Interviewer: A tyrosine sits on a helix at this site, beside a strand with an open backbone edge. The target is a BolA family protein from Anthocerotibacteraceae: MTTPTQVLTALQMAFPGAQITAEDSACGHGSEHFSVQVVSPDFVGQGLVERHRRVYAALGPFLQEDMHALMIEALAPDEVRVTP

The starting binder is a nanobody, numbered sequentially along its chain: QVQLVESGGGLVQAGGSLRLSCAASGRTSSLYEMGWFRQAPGKEREFVAAINLIIDFTYYADSVKGRFTISRDNAKNTVYLQMNSLKPEDTAVYYCAALTRNYFYSRLPEDYDYWGQGTQVTVSS

A model of the two together, with the target as the first chain:
């Protein structure tokens, strides 16, 4: 079973130095809807399609196994909104 | 406001091949992912294959890997499912489905926004 820790580890390896969150949002439903946010200086100057492709490449094994749904947010550091 | 129309279903002997097509119309520029699901009598609708329309990434259910291939035309309005080495257990109604949420991957039927009418595939032994 894919866990948030496994996803986080894979993304940390693919995006060294990034700020990463990975959460399983299935609140007792039994379906696994993962949400990931990757904030990386590597995304500066990259379009959203290439960022998406890179995240898919990092998570490929999970997408083929038991990850049923995934929402992705891939941001450069200056694209992060300040939360109150 | 997207319409999906399947074609290509039919009766085929085990070991044979069949190619399904799904033509999308309407606001097709909003489509992010298209895929195929199937439902046999008395069973739940199950995922078969999908293609991401932006990056061309493809996914398959384990039961069809190596036998089925999903592809699309250059215009991104038609998706195909090439089904080779067909088995009686592949008998089902095959549905085309489409998903509009950007940056969202899903194999779950409840996450897909648009559905075709279905096309019957029957594999005889």
């Amino acid at each position: 079973m894919t866990t948030p820790t496994q996803v986080l580890t894979a993304l940390q390896m693919a995006f060294p130095g990034a700020q990463i969150t990975a959460e399983d949002s299935a609140c007792g439903h039994g379906s696994e809807h993962f949400s990931v946010q990757v904030v990386s200086p590597d995304f500066v100057g990259q379009g959203l399609v290439e960022r998406h492709r890179r995240v898919y490449a990092a998570l490929g094994p999970f997408l083929q196994e038991d990850m049923h749904a995934l929402m992705i947010e891939a941001l450069a550091p200056d694209e992060v909104r300040v939360t109150p | 406001q997207v319409q999906l129309v399947e074609s290509g279903g039919g009766l085929v002997q085990a070991g044979g091949s069949l190619r399904l097509s799904c033509a999308a119309s309407g606001r097709t520029s909003s489509l992010y992912e298209m895929g195929w699901f199937r439902q046999a009598p008395g069973k739940e609708r199950e995922f078969v294959a999908a293609i991401n329309l932006i990056i061309d990434f493809t996914y398959y259910a384990d039961s069809v890997k190596g036998r089925f291939t999903i592809s699309r035309d250059n215009a991104k309005n038609t998706v195909y499912l090439q089904m080779n080495s067909l088995k009686p257990e592949d008998t089902a109604v095959y549905y085309c489905a489409a998903l509009t949420r950007n940056y969202f991957y899903s194999r779950l039927p409840e996450d897909y926004d648009y559905w075709g009418q279905g096309t019957q595939v029957t594999v005889s032994s």

How do they meet?

Designer: Binder CDR2 lies against the helix bearing that tyrosine, target Y56, while CDR3 pairs with the backbone at target H68, L70 and I72. All structures and outcomes here come from computation, not experiment. Each variant mutates the nanobody and is compared with the running best.

Interviewer: What about I54F with L108F?

Designer: Binder I54 packs on target V49, and L108 on target H68. The score is essentially unchanged, so the starting design stays. F54 still meets V49, and F108 adds target H29, H33 and A69, but the extra contact brings no net gain.

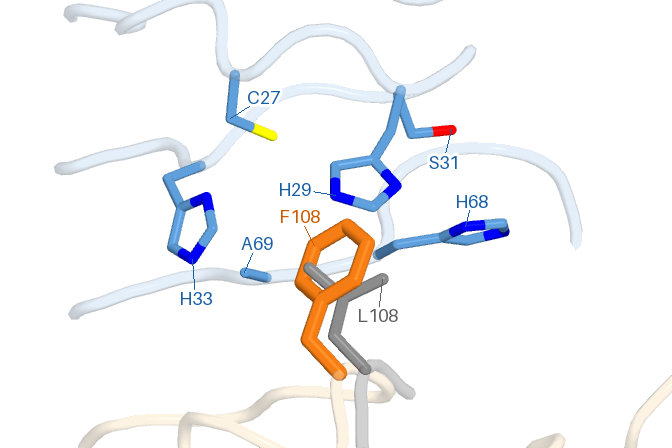
L108F near target H29, H33, H68 and A69, with the old side chain gray, the new one orange and target residues blue. These views use one predicted model apiece and draw its polar contacts as dashes; some don't hold up in repeat predictions, and the text doesn't count them.

Interviewer: And Y59E, F104W and L108R?

Designer: Binder Y59 hydrogen-bonds to target Y56, F104 lies on target H33, A69, L70 and M71, and L108 meets H68. The modelled interface deteriorates. No reliable pose emerges, so contacts cannot say whether the larger ring or the new charges are responsible.

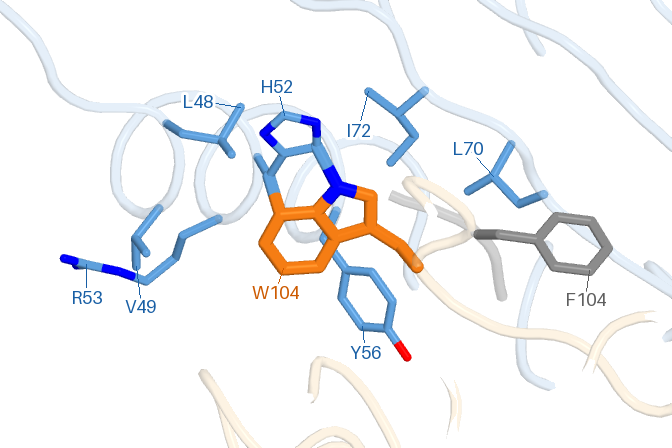
F104W with target H52, Y56, L70 and I72.

Interviewer: How about N52L, F104V and S106Y?

Designer: Binder N52 grazes target Y56, S106 grazes target H68 and A69, and F104 covers the strand. Predicted affinity decreases sharply. The placement is uncertain, though valine plausibly covers too little and tyrosine may crowd serine's spot.

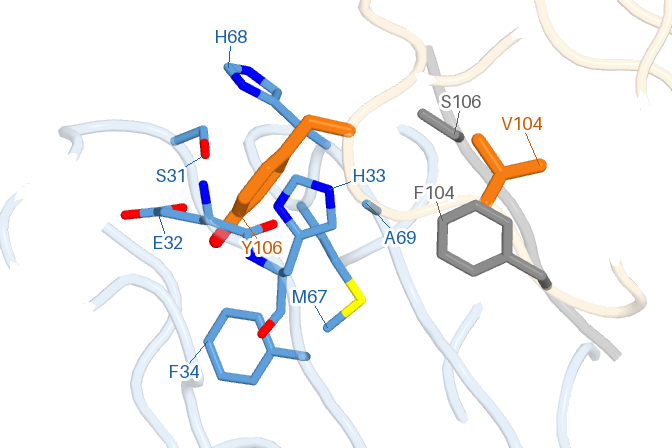
F104V and S106Y laid onto the earlier pose, near target H33, H68 and A69.

Interviewer: What happens with I55L, Y59F and Y103V?

Designer: Binder I55 rests on target R53 and Y56, and Y59 bonds to Y56. Y103 packs on target L48, H52 and I72, pairing backbones with I72. The variant is inferior by the score and has no dependable pose. Losing Y59's hydroxyl or Y103's ring could contribute.

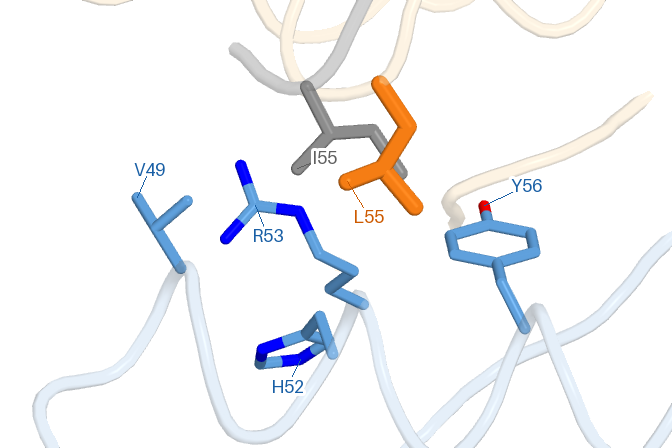
I55L beside target V49, H52, R53 and Y56.

Interviewer: And F57H, R107W and L108A?

Designer: Binder F57 packs on target Y56, R107 bonds to the backbone of target L63 and H68, and L108 rests on H68. These mutations are predicted to be damaging. The model cannot place the binder confidently, so the loss of arginine's hydrogen-bonding reach is only a suspect.

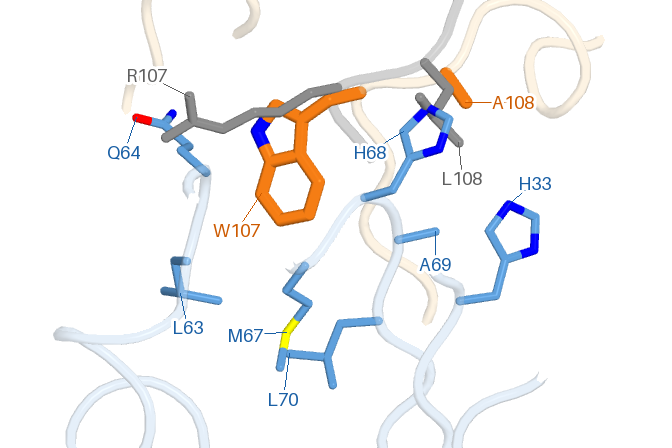
R107W and L108A near target L63, Q64 and H68.

Interviewer: What of Y59R with D111T?

Designer: Binder Y59 hydrogen-bonds to target Y56, and D111 to target H33. The pair is expected to reduce affinity greatly. Both original bonding groups are replaced, which may matter, but there is no trustworthy pose to check.

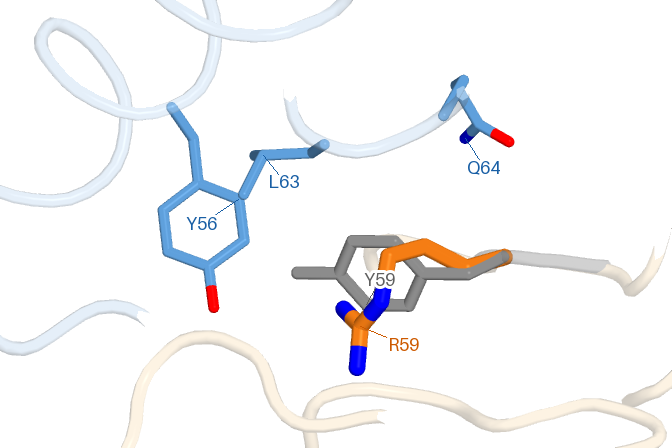
Y59R laid onto the earlier pose, near target Y56, L63 and Q64.

Interviewer: And I55Q, F57P and F104P?

Designer: Binder I55 and F57 flank target Y56, and F104 covers the strand. The modelled interface deteriorates badly, with no settled pose. Two aromatic rings go, and proline may also distort the CDR3 backbone that pairs with the target.

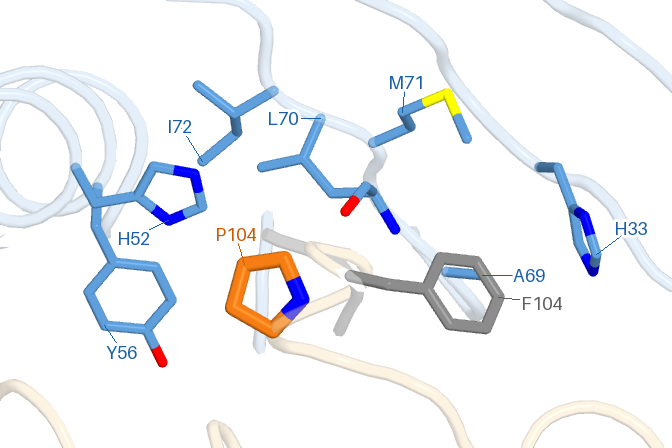
F104P with target H33, A69, L70 and M71.

Interviewer: How do Y32R and I54E fare?

Designer: Binder Y32 only brushes target H52, and I54 packs on target V49. Predicted affinity increases, and this becomes the running best. R32 finds no steady partner, E54 lightly touches target V49, H52 and R53, and binder F57 gains target G60. An acid may suit the neighborhood of H52 and R53, but these faint contacts hardly explain the gain.

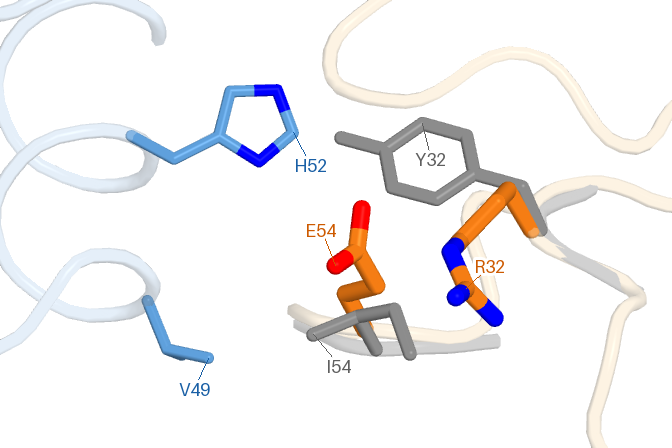
I54E and Y32R near target V49 and H52.

Interviewer: From there, E54D, F104I and D111S?

Designer: Binder E54 skims the helix, F104 spans target H33, A69, L70 and M71, and D111 bonds to H33. This variant is inferior by the score. D54 touches what E54 did, but I104 keeps only M71 and S111 loses steady contact. Leaving target H33 unattended is a likely cost.

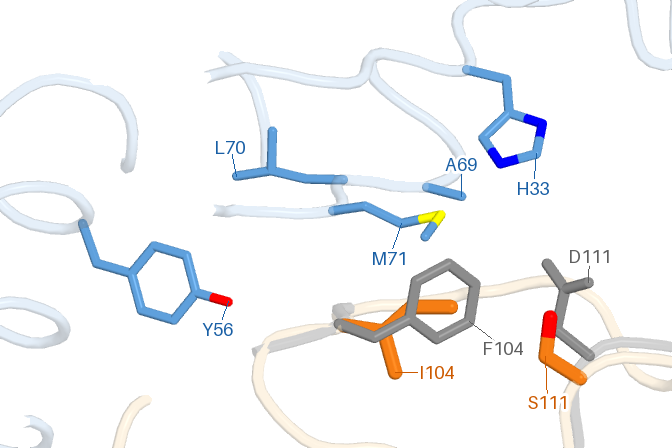
F104I and D111S near target H33, A69, L70 and M71.

Interviewer: What about Y103D with Y105W?

Designer: Binder Y103 packs on target L48, H52 and I72, while Y105 now packs on target Y56, L63 and L70. The pair is expected to reduce affinity. D103 bonds to H52 but gives up packing on L48 and I72. W105 adds target M67, H68 and A69, and binder R107 loses a bond to target Q64's backbone. Both mutated positions keep their backbone pairing, so lost ring packing or added bulk may be the cause.

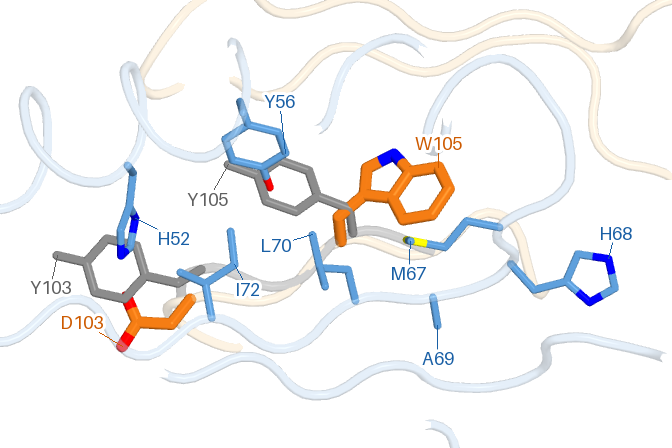
Y105W and Y103D among target H52, Y56, H68, L70 and I72.

Interviewer: And I55V with L108I?

Designer: Binder I55 sits on target R53 and Y56, and L108 on target E32 and H68. The modelled interface improves, giving a new running best. V55 adds target H52, while I108 keeps only H68. The smaller valine may let CDR2 settle closer to the helix, although neither mutation is tested alone.

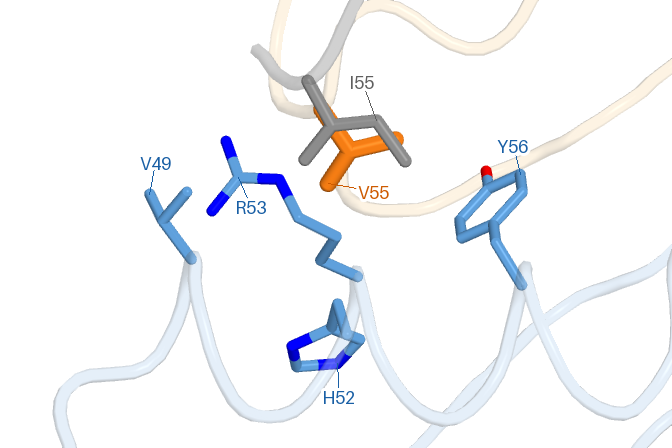
I55V against target V49, H52, R53 and Y56.

Interviewer: What do V55L, Y103F and I108L do?

Designer: Binder V55 touches target H52, R53 and Y56. Y103 packs on target L48 and H52 and pairs with I72, and I108 meets H68. Predicted affinity decreases steeply. L55 loses H52, L108 keeps H68, and F103 moves to target H33 and M71 without the I72 pairing. That shift of CDR3 probably outweighs a new bond from binder E54 to target H52.

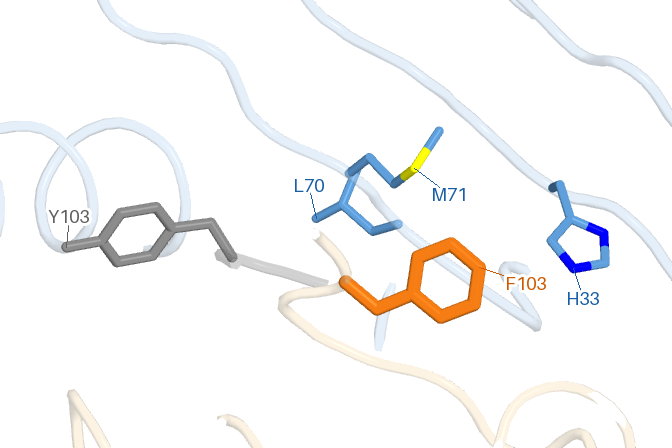
Y103F near target H33, L70 and M71, with the old binder laid onto the new pose.

Interviewer: How about R32Y, N102L and Y105V?

Designer: Binder R32 and N102 have no steady partners. Y105 packs on target Y56, L63 and L70 and pairs backbones with L70. The combination is predicted to be advantageous and becomes the running best. V105 keeps the pairing and still meets Y56 and L63, while L102 just brushes target M71. The restored Y32 bonds to target Y56, and binder E54 bonds to target H52. Perhaps the smaller residue at 105 makes room for these bonds around the helix.

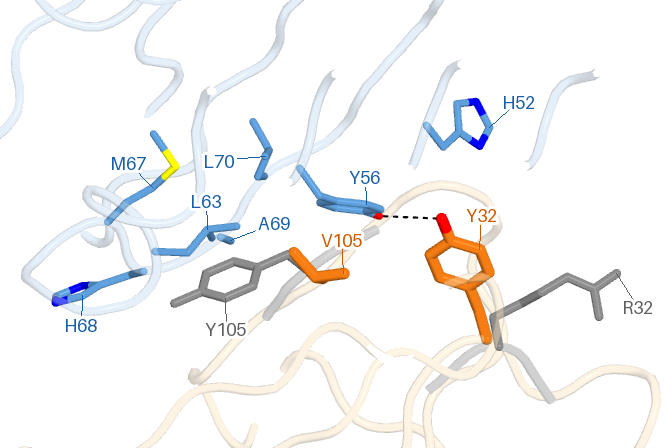
Y105V and R32Y near target H52, Y56, L63 and L70.

Interviewer: And Y103F with V105Y?

Designer: Binder Y103 packs on target H52 and I72, and V105 on target Y56 and L63. The result is far inferior by the score. F103 holds its place this time and adds target L48. Y105 bonds to target H52 and Y56, while binder Y32 and E54 lose their bonds to those residues. That suggests competition for the same partners, though the missing hydroxyl at 103 may also count.

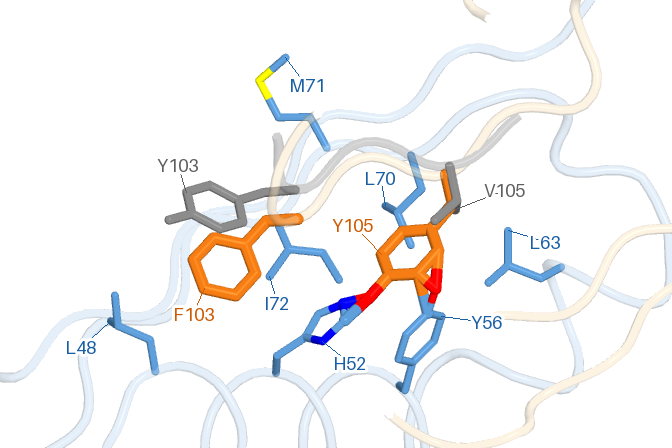
V105Y and Y103F among target L48, H52, Y56, L63, L70 and I72.

Interviewer: What about F57H with F104L?

Designer: Binder F57 covers target Y56, G60 and L63, and F104 covers target H33, A69, L70 and M71. The pair is predicted to be severely damaging. H57 loses G60. L104 moves to target Y56, L63 and I72 and takes up the backbone pairing with L70, while binder Y32 and E54 lose their hydrogen bonds. CDR3 appears to slip along the strand, suggesting that the phenylalanine helps hold it in register.

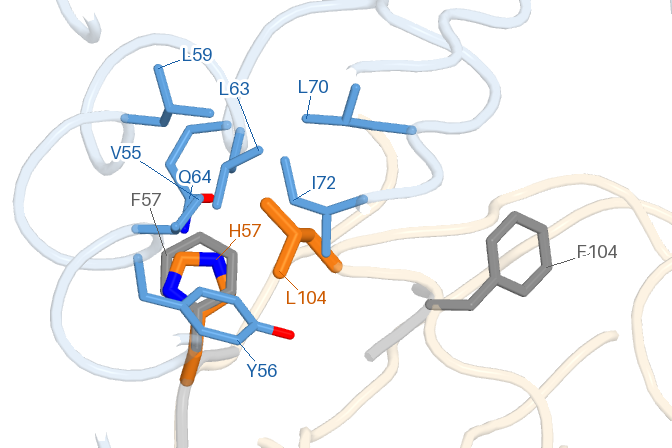
F104L and F57H near target Y56, L63, L70 and I72, with the old binder laid onto the new pose.

Interviewer: And Y59G, R107S and I108H?

Designer: Binder Y59 now packs on target Q64, R107 bonds to the backbone of target L63 and H68, and I108 rests on H68. The modelled interface deteriorates heavily, leaving no credible pose. Glycine and serine probably cannot reach what the longer side chains did.

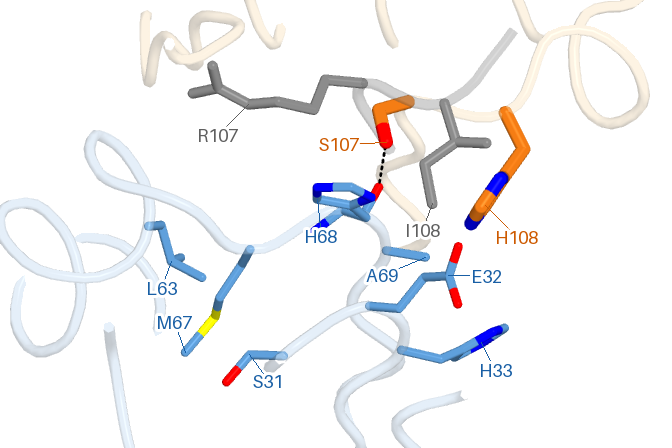
R107S and I108H near target H33, L63 and H68.

Interviewer: How do F57G, F104R and S106E fare?

Designer: Binder F57 lies on the helix, F104 on the strand, and S106 against target A69. They are expected to reduce affinity drastically. No firm pose shows why, but two rings disappear and charges land on a largely nonpolar patch.

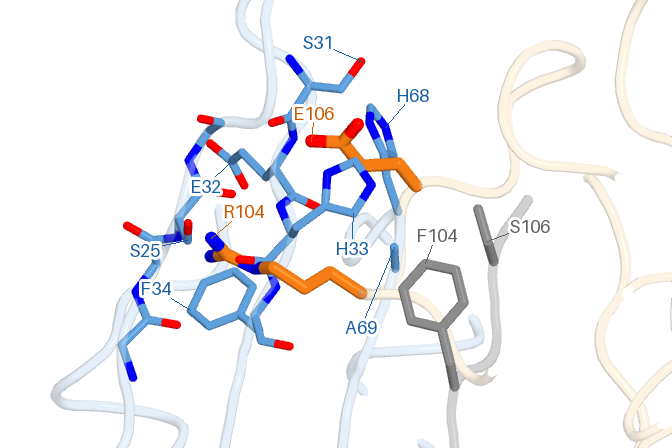
F104R and S106E laid onto the earlier pose, near target E32, H33, H68 and A69.

Interviewer: Which design comes out ahead overall?

Designer: The one carrying I54E, I55V, N102L, Y105V and L108I, with binder position 32 back to tyrosine. It is far superior to the start by the score, and its interface is confidently predicted: QVQLVESGGGLVQAGGSLRLSCAASGRTSSLYEMGWFRQAPGKEREFVAAINLEVDFTYYADSVKGRFTISRDNAKNTVYLQMNSLKPEDTAVYYCAALTRLYFVSRIPEDYDYWGQGTQVTVSS

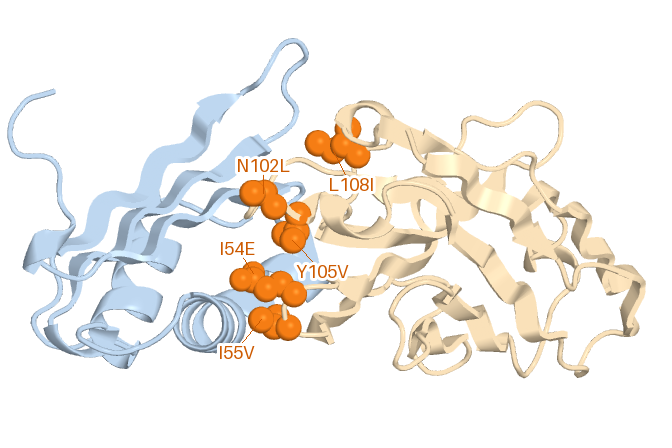
The final complex, target pale blue and binder pale orange, with side chains that differ from the start as orange spheres.

Interviewer: So what does this target want from a binder?

Designer: The predictions favor backbone pairing from binder 103, 105 and 107 to target I72, L70 and H68. Around it they favor tyrosine at 103 against target H52 and I72, phenylalanine at 104 across target H33 and M71, and a small residue at 106. Arginine at 107 reaches target L63's backbone, isoleucine at 108 covers H68, and aspartate at 111 bonds to H33.

On the helix, they favor compact valines at binder 55 and 105, phenylalanine at 57 and a hydrogen-bonding tyrosine at 32, all surrounding target Y56. Glutamate at 54 serves target H52, and tyrosine at 59 covers target Q64.

They disfavor replacing the rings at binder 57, 59, 103 or 104, dropping R107 or D111, and adding bulk at 55 or 105 just to touch more surface. Since every variant combines mutations, each single preference remains an inference.